User: How does a small helical binder grip a site of strands and loops where greasy side chains sit among charges and backbone groups that need hydrogen-bond partners? My target is a DUF1651 domain-containing protein from Synechococcaceae.

Target sequence: MEEAWLQDPKAGWQVRFHKDQRTWGRETWVFVDTGKAMPDHLPLLKERYHLRRADARVLWEGLMAKGWLKTGPAWGVYAEP

Starting binder, 76 residues: MSEEERAEIRELMRRALTAMERVARRQAERSNLSPEEHERFFALMRKQFLATIEPILKKPPEEQIADLKEIIEFYR

The two are predicted to dock like this:
Amino acid sequence: MEEAWLQDPKAGWQVRFHKDQRTWGRETWVFVDTGKAMPDHLPLLKERYHLRRADARVLWEGLMAKGWLKTGPAWGVYAEP
Amino acid sequence: MSEEERAEIRELMRRALTAMERVARRQAERSNLSPEEHERFFALMRKQFLATIEPILKKPPEEQIADLKEIIEFYR
Repeated sequence: MEEAWLQDPKAGWQVRFHKDQRTWGRETWVFVDTGKAMPDHLPLLKERYHLRRADARVLWEGLMAKGWLKTGPAWGVYAEP
Repeated sequence: MSEEERAEIRELMRRALTAMERVARRQAERSNLSPEEHERFFALMRKQFLATIEPILKKPPEEQIADLKEIIEFYR
């Protein structure tokens, strides 16, 4: 699974959904990172959650319903632990 | 830069750091991350926070104040 991004069009915050590459067994887990790009600065990171795929999908759909927009990446993969 | 601006910037920086650290502590209870994963993410949060602060300090005082307030709001 590749990464996917949503942005709050009002506040300009971003959420990154990306698969935990160490997922094993029957369950797929997803990291969900919140952050914010700032003008003239590196992005800030706020939160990371580790969610089962189904729960991440519910969150994704909820954010879309609130008006968050699909975007390209807001920061580089180097912000990932 | 006036002494008043310098003092305001110093206080805003303290508040921004405190807010970031409070978010990190709150995260440990809700994130479903292992302690090791949490520590790695917090180290990255801190690194990016400090890297963001460095260029802000080169700006005119009014811009420093505005940017620091925005950071505080983000971590609220």

Model: It has to cover nonpolar surface without stranding polar groups. Every structure and binding outcome here is computed, not measured.

User: I'm thinking about F41M with I56V for the binder. In helix 2, Phe41 rests on target Leu45 through Arg48 and Pro81, while Ile56 has no steady contact. Worth it?

Model: Probably not; binding is predicted to fall sharply. No reliable pose emerges. Flexible methionine may cover that surface less well than a ring, but the valine could also contribute.

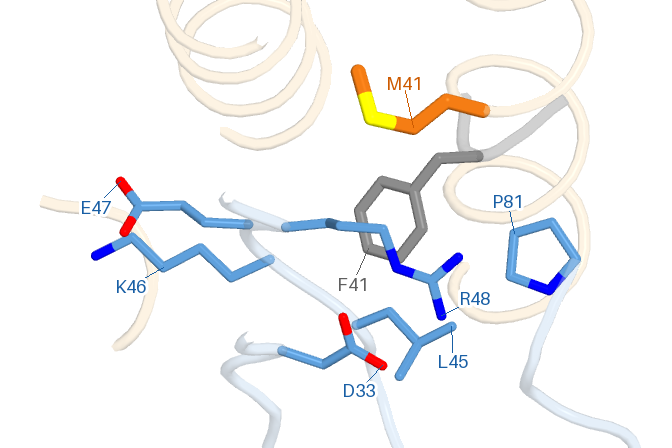
F41M overlaid on the parent's pose near target Leu45 through Arg48, with the old side chain gray, the new one orange and target residues blue. Each close-up shows one of several predicted models, with close polar atoms joined by dashes; the discussion ignores those that don't recur across predictions.

User: Is the binder predicted to bind better or worse after E37L and A51Q in helix 2? Glu37 forms a salt bridge with target Arg22 but lies near Asp20; Ala51 grazes target Leu42.

Model: Neither, it is expected to be similar. Leu37 packs against target Arg22 and Phe31, and Gln51 against Leu42, while binder Glu70 loses its salt bridge to target Lys36. New packing and relief from charge repulsion may offset the lost ion pairs.

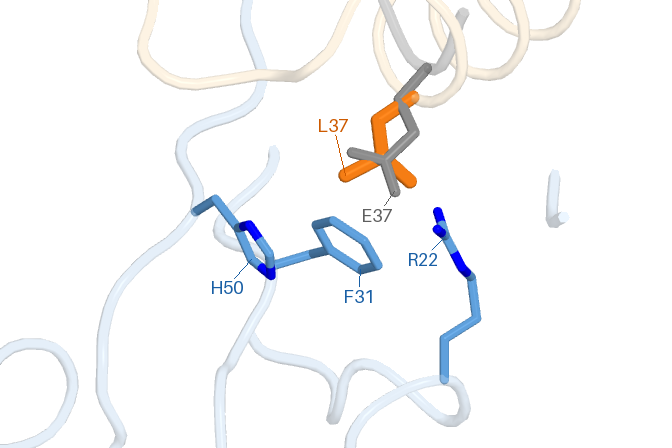
E37L with target Arg22, Phe31 and His50.

User: Explain how Q48R changes predicted binding. Binder Gln48, in helix 2, leans on target Leu45.

Model: It severely erodes predicted binding. The model finds no dependable pose, so I can only infer that a longer, charged side chain fits poorly against this leucine. The parent sequence stays.

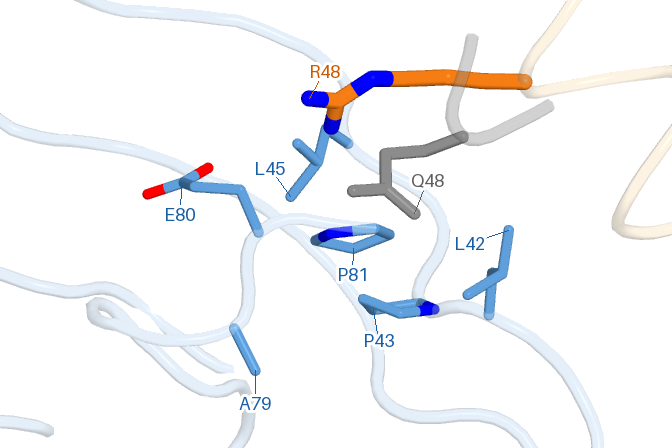
Q48R with target Leu42, Pro43 and Leu45.

User: Is F74W worth trying? Binder Phe74, in helix 3, touches target Trp13, Gly35, Lys36, Leu44 and Lys46, and makes a backbone hydrogen bond to Lys46.

Model: Probably not; weaker binding is expected. Tryptophan keeps those contacts, though neighboring binder Glu70 stops packing on target Lys36. The larger ring may fit less comfortably, but the contacts don't clearly explain the drop.

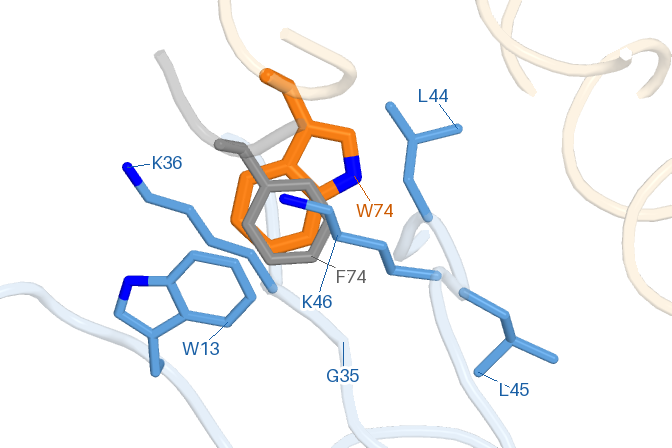
F74W among target Trp13, Lys36, Leu44 and Lys46.

User: Better or worse after S31K? Binder Ser31, in the loop after helix 1, shares a backbone-to-backbone hydrogen bond with target His50.

Model: Much worse, the prediction says, with no trustworthy pose. Lysine has the same backbone atoms, so perhaps serine's small polar side chain helps shape the loop for that bond.

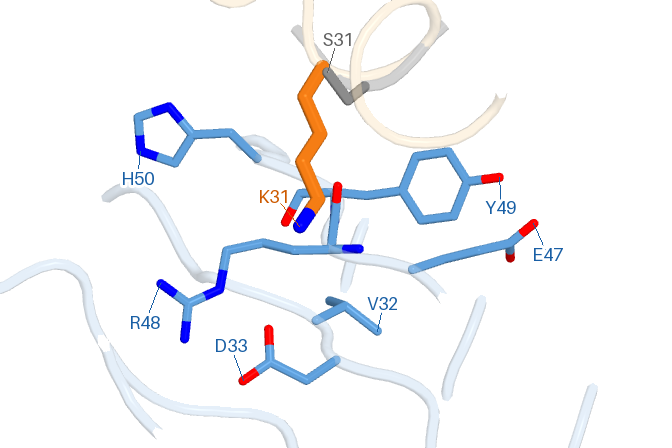
S31K overlaid on the parent's pose near target Arg48, Tyr49 and His50.

User: Briefly, what does F41R do? It replaces the binder ring lying across target Leu45 through Arg48 and Pro81.

Model: It erodes modelled binding. Arg41 hydrogen-bonds to the backbone of target Pro81 but gives up the ring's packing, and binder Asn32 loses target His50. A new salt bridge from binder Arg26 to target Glu47 apparently doesn't compensate.

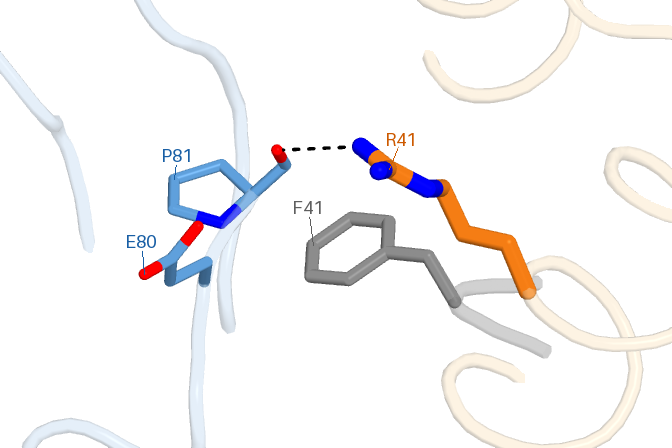
F41R near target Glu80 and Pro81, with the old binder overlaid on the new pose.

User: I'm considering E73P. Binder Glu73, in helix 3, only brushes target Trp13. Worth it?

Model: Probably not; a steep fall in binding is predicted, and no convincing pose remains. Proline lacks the amide hydrogen a helix needs, so it probably distorts the segment carrying binder Phe74 and Tyr75.

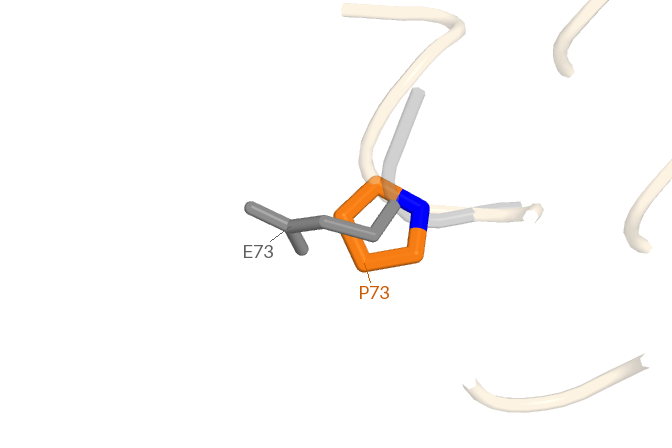
E73P overlaid on the parent's pose, with no target residue close enough to draw.

User: Would predicted binding be better or worse after M45E? Binder Met45, in helix 2, packs against target Leu45 and Lys46.

Model: Far worse, according to the model, which cannot place the binder reliably. A nearby lysine seems inviting for glutamate, but methionine probably fits against nonpolar surface here, where burying a charge is costly.

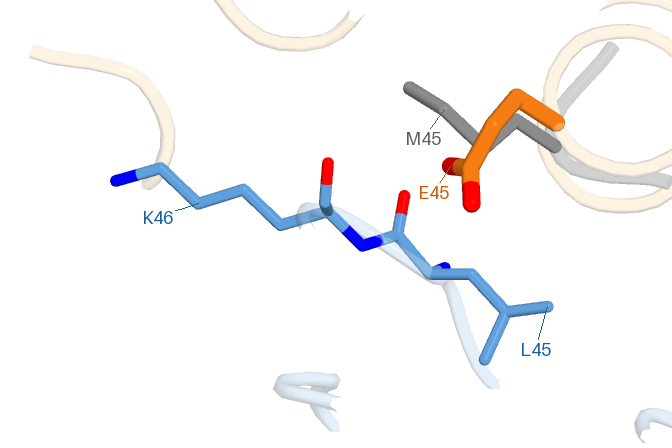
M45E overlaid on the parent's pose beside target Leu45 and Lys46.

User: How do M45F and I56R change modelled binding? Binder Met45 touches that same target pair, and Ile56 has no lasting contact.

Model: Together they greatly erode predicted binding, leaving no credible pose. A rigid ring may not fit where methionine bends, or arginine may disturb the binder's fold; the pair can't separate these explanations.

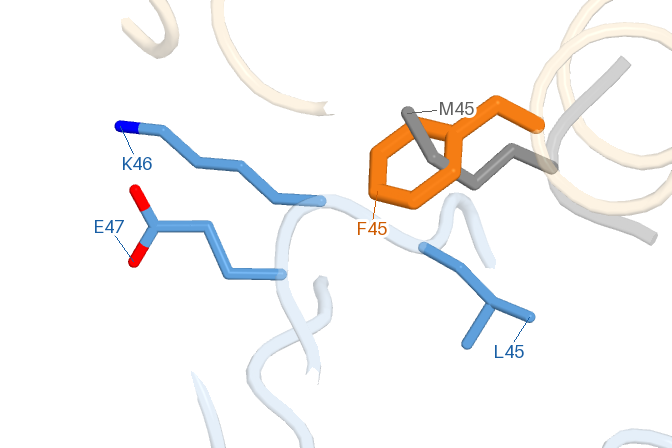
M45F overlaid on the parent's pose near target Leu45, Lys46 and Glu47.

User: Are Q27N and F41K worth it? Binder Gln27, in helix 1, packs on target Glu47 and Arg48 and hydrogen-bonds to Arg48's backbone. Phe41 covers target Leu45 through Arg48 and Pro81.

Model: Not for binding; little change is expected. Asn27 bonds to target Lys46's backbone instead, and Lys41 to Pro81's. Binder Arg30 picks up target Arg48 and Tyr49, while binder Asn32 releases target His50. This rearrangement may make up for the missing ring. The parent sequence is unchanged.

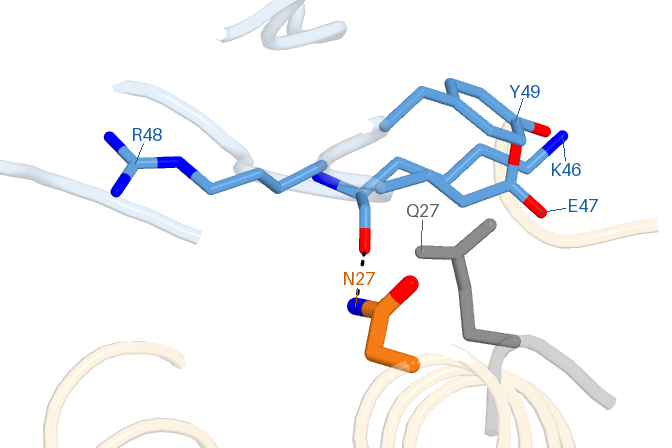
Q27N with target Lys46 through Tyr49.

User: Better or worse with L33V and L44N? The binder's loop residue Leu33 touches target Phe31, Arg48 and His50. Its Leu44, in helix 2, touches target Leu45 and Ala79 through Pro81.

Model: Worse, by prediction. Neither new residue keeps a steady contact. Valine is shorter and asparagine polar, so lost nonpolar packing is the likely cost, though either could be mainly responsible.

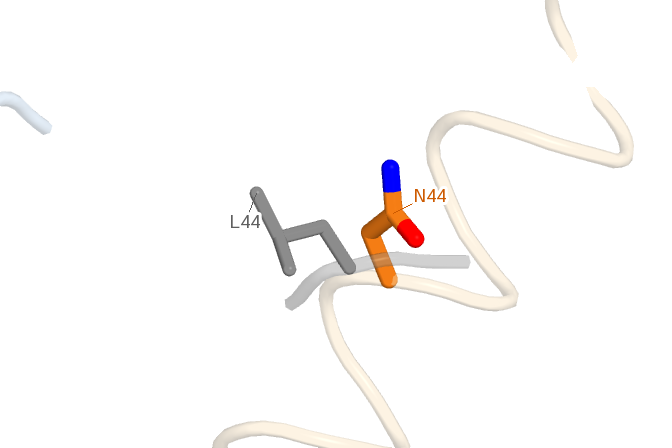
L44N with the old binder overlaid on the new pose and no target residue close enough to draw.

User: Explain briefly how N32G changes computed binding. The binder's loop residue Asn32 packs on target His50 and hydrogen-bonds to its backbone.

Model: It boosts predicted binding. Gly32 merely grazes target His50, so added contact isn't the explanation. Glycine tolerates backbone angles that other residues resist, and may let the loop turn with less strain. This candidate becomes the parent sequence.

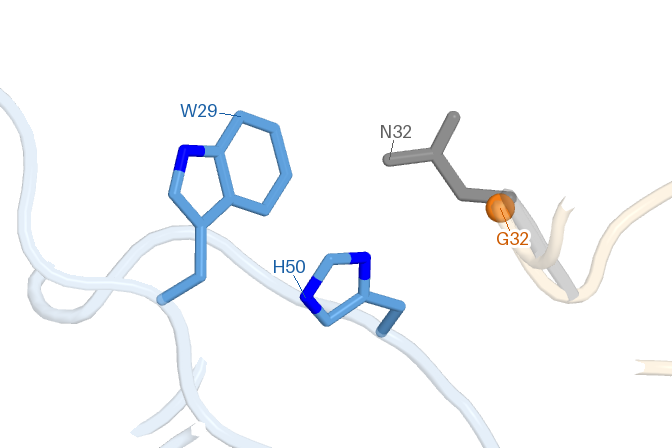
N32G with target Trp29 and His50.

User: I'm thinking about S31A next door, where binder Ser31 still makes its backbone bond to target His50. Worth it?

Model: Probably not; binding is predicted to fall. That bond disappears, and Ala31 only skims target Arg48. Since both alanine and lysine fare worse, smallness alone seems insufficient; serine's hydroxyl may help organize the loop.

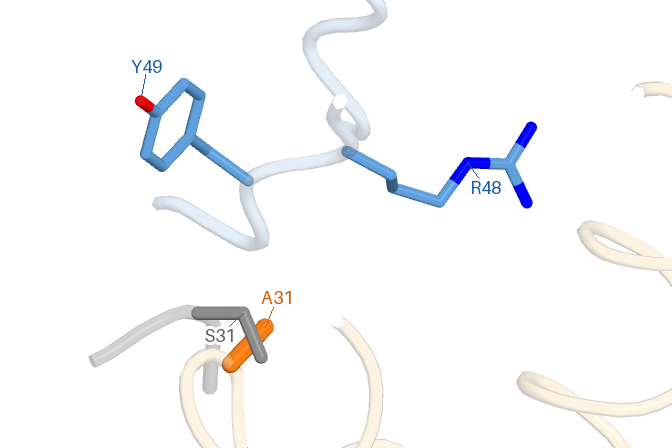
S31A near target Arg48 and Tyr49.

User: Better or worse after Q48Y and F74R? Binder Gln48 now touches target Leu42 and Leu45, and Phe74 sits among target Trp13, Gly35, Lys36, Leu44 and Lys46.

Model: Much worse in the model, with no dependable pose. Tyrosine may crowd position 48, as arginine might have, while Arg74 would put positive charge between target lysines. Either could account for it.

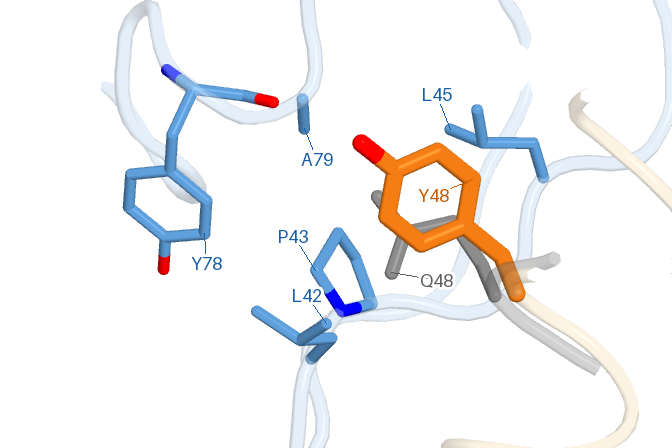
Q48Y overlaid on the parent's pose near target Leu42, Pro43 and Leu45.

User: In short, what do S31Q and F74Q do? Binder Ser31 bonds to target His50's backbone, and Phe74 occupies the patch around target Trp13 and Leu44.

Model: They erode predicted binding drastically, and no reliable pose is found. The loop loses its serine and helix 3 its phenyl ring, plausibly loosening separate anchors, though their shares are unknown.

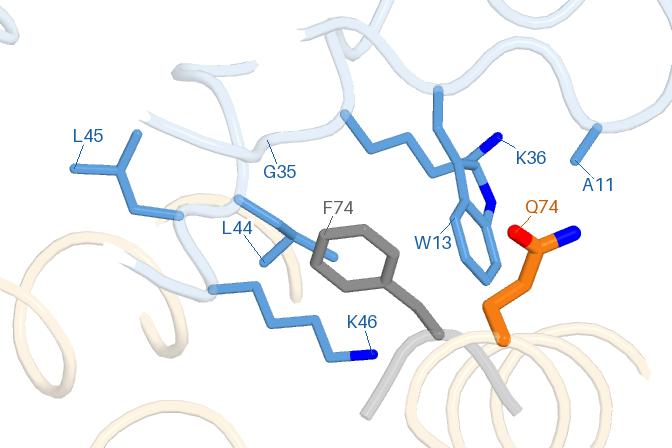
F74Q overlaid on the parent's pose among target Trp13, Lys36, Leu44 and Lys46.

User: Is F41W with D67A worth it? Binder Phe41 lies on target Leu45 through Arg48 and Pro81; Asp67, in helix 3, has no steady target contact.

Model: Probably, yes. A gain in binding is predicted. Trp41 retains target Leu45, Glu47 and Arg48 and reaches Asp33, while leaving Lys46 and Pro81. Ala67 just brushes target His41. The broad indole may cover this surface better, and alanine may steady its helix, but neither is tested alone. Both join the parent sequence.

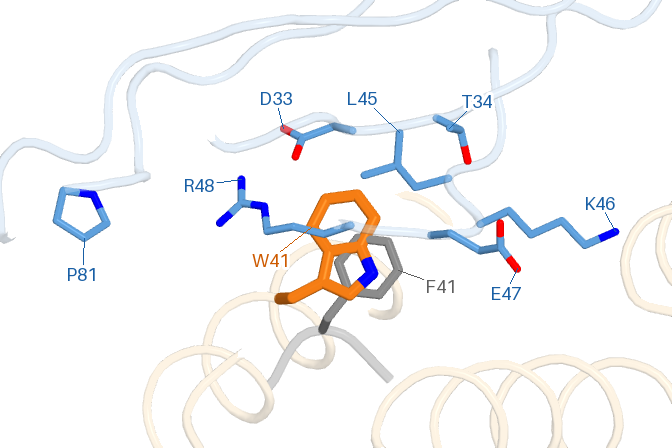
F41W with target Asp33, Leu45, Glu47 and Arg48.

User: Is the binder expected to do better or worse after F49W? Its Phe49, in helix 2, makes only glancing contact with target Leu44.

Model: Worse, the model suggests. Trp49 gets no more purchase on that leucine, and binder Arg30 loses its salt bridge to target Glu47 and hydrogen bond to Tyr49. The extra bulk may shift the binder's helices.

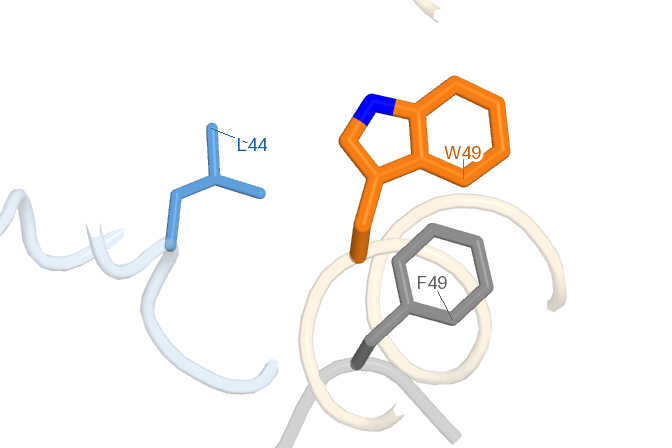
F49W beside target Leu44.

User: Explain how Q27N and E63R change predicted binding. Binder Gln27 packs on target Glu47 and bonds to Arg48's backbone; Glu63, in helix 3, has no regular target contact.

Model: They boost predicted binding. Asn27 keeps both interactions, Arg63 makes no steady contact, and binder Arg30 loses its bond to target Tyr49, so contacts don't explain the gain. Q27N also appears in an earlier pair with little predicted effect, and neither replacement can be credited alone. Both are kept.

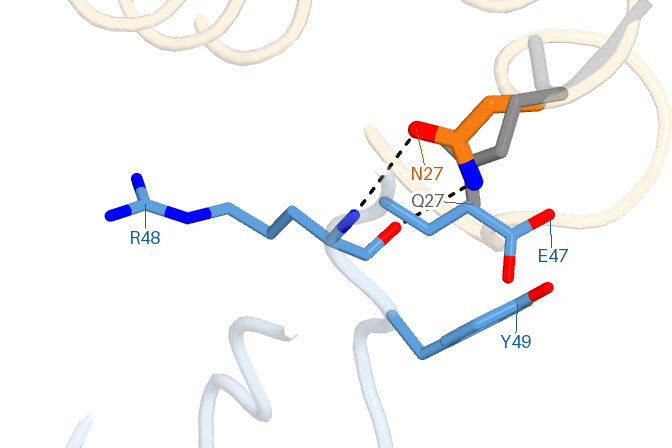
Q27N with target Glu47, Arg48 and Tyr49.

User: Which design is best overall?

Model: That last candidate, carrying Q27N, N32G, F41W, E63R and D67A. It is predicted to bind far better than the starting design, with a confidently modelled interface.

Final binder: MSEEERAEIRELMRRALTAMERVARRNAERSGLSPEEHERWFALMRKQFLATIEPILKKPPERQIAALKEIIEFYR

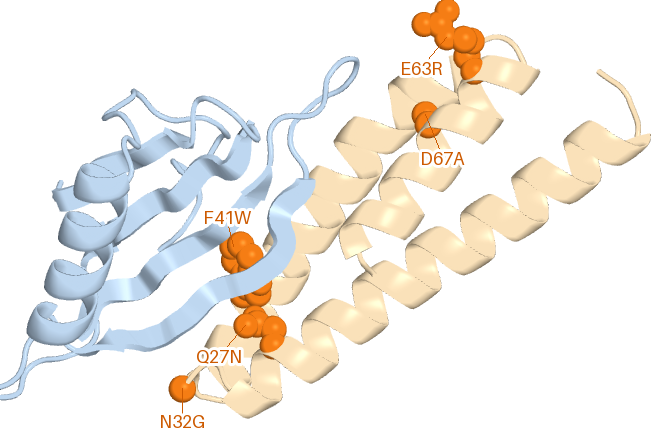
The final complex, target pale blue and binder pale orange, with side chains that differ from the start as orange spheres.

User: So what does this target want from a binder?

Model: The predictions favor nonpolar packing along the target strand from Leu44 to His50, pinned by backbone hydrogen bonds. On the binder, that means an aromatic at 41, with tryptophan in the best design, methionine at 45 and phenylalanine at 74. The leucines at 33 and 44 look worth keeping, though they are only tested together. Ile71 and Tyr75 cover target Leu44 but are never varied.

For polar contacts, they favor an amide at binder position 27 reaching target Arg48's backbone, glutamine at 48 against target Leu45 and Pro43, and serine at 31 facing target His50, followed by glycine. Binder Thr52, also untested, bonds to the backbone of target Leu42 and Pro43.

They argue against glutamate at binder position 45, arginine at 48, proline at 73 and tryptophan at 49 or 74. Arginine at 41 is also disfavored, although lysine there is tolerated alongside Q27N. A bigger ring or a nearby opposite charge is no guarantee of stronger predicted binding; the side chain has to fit its patch.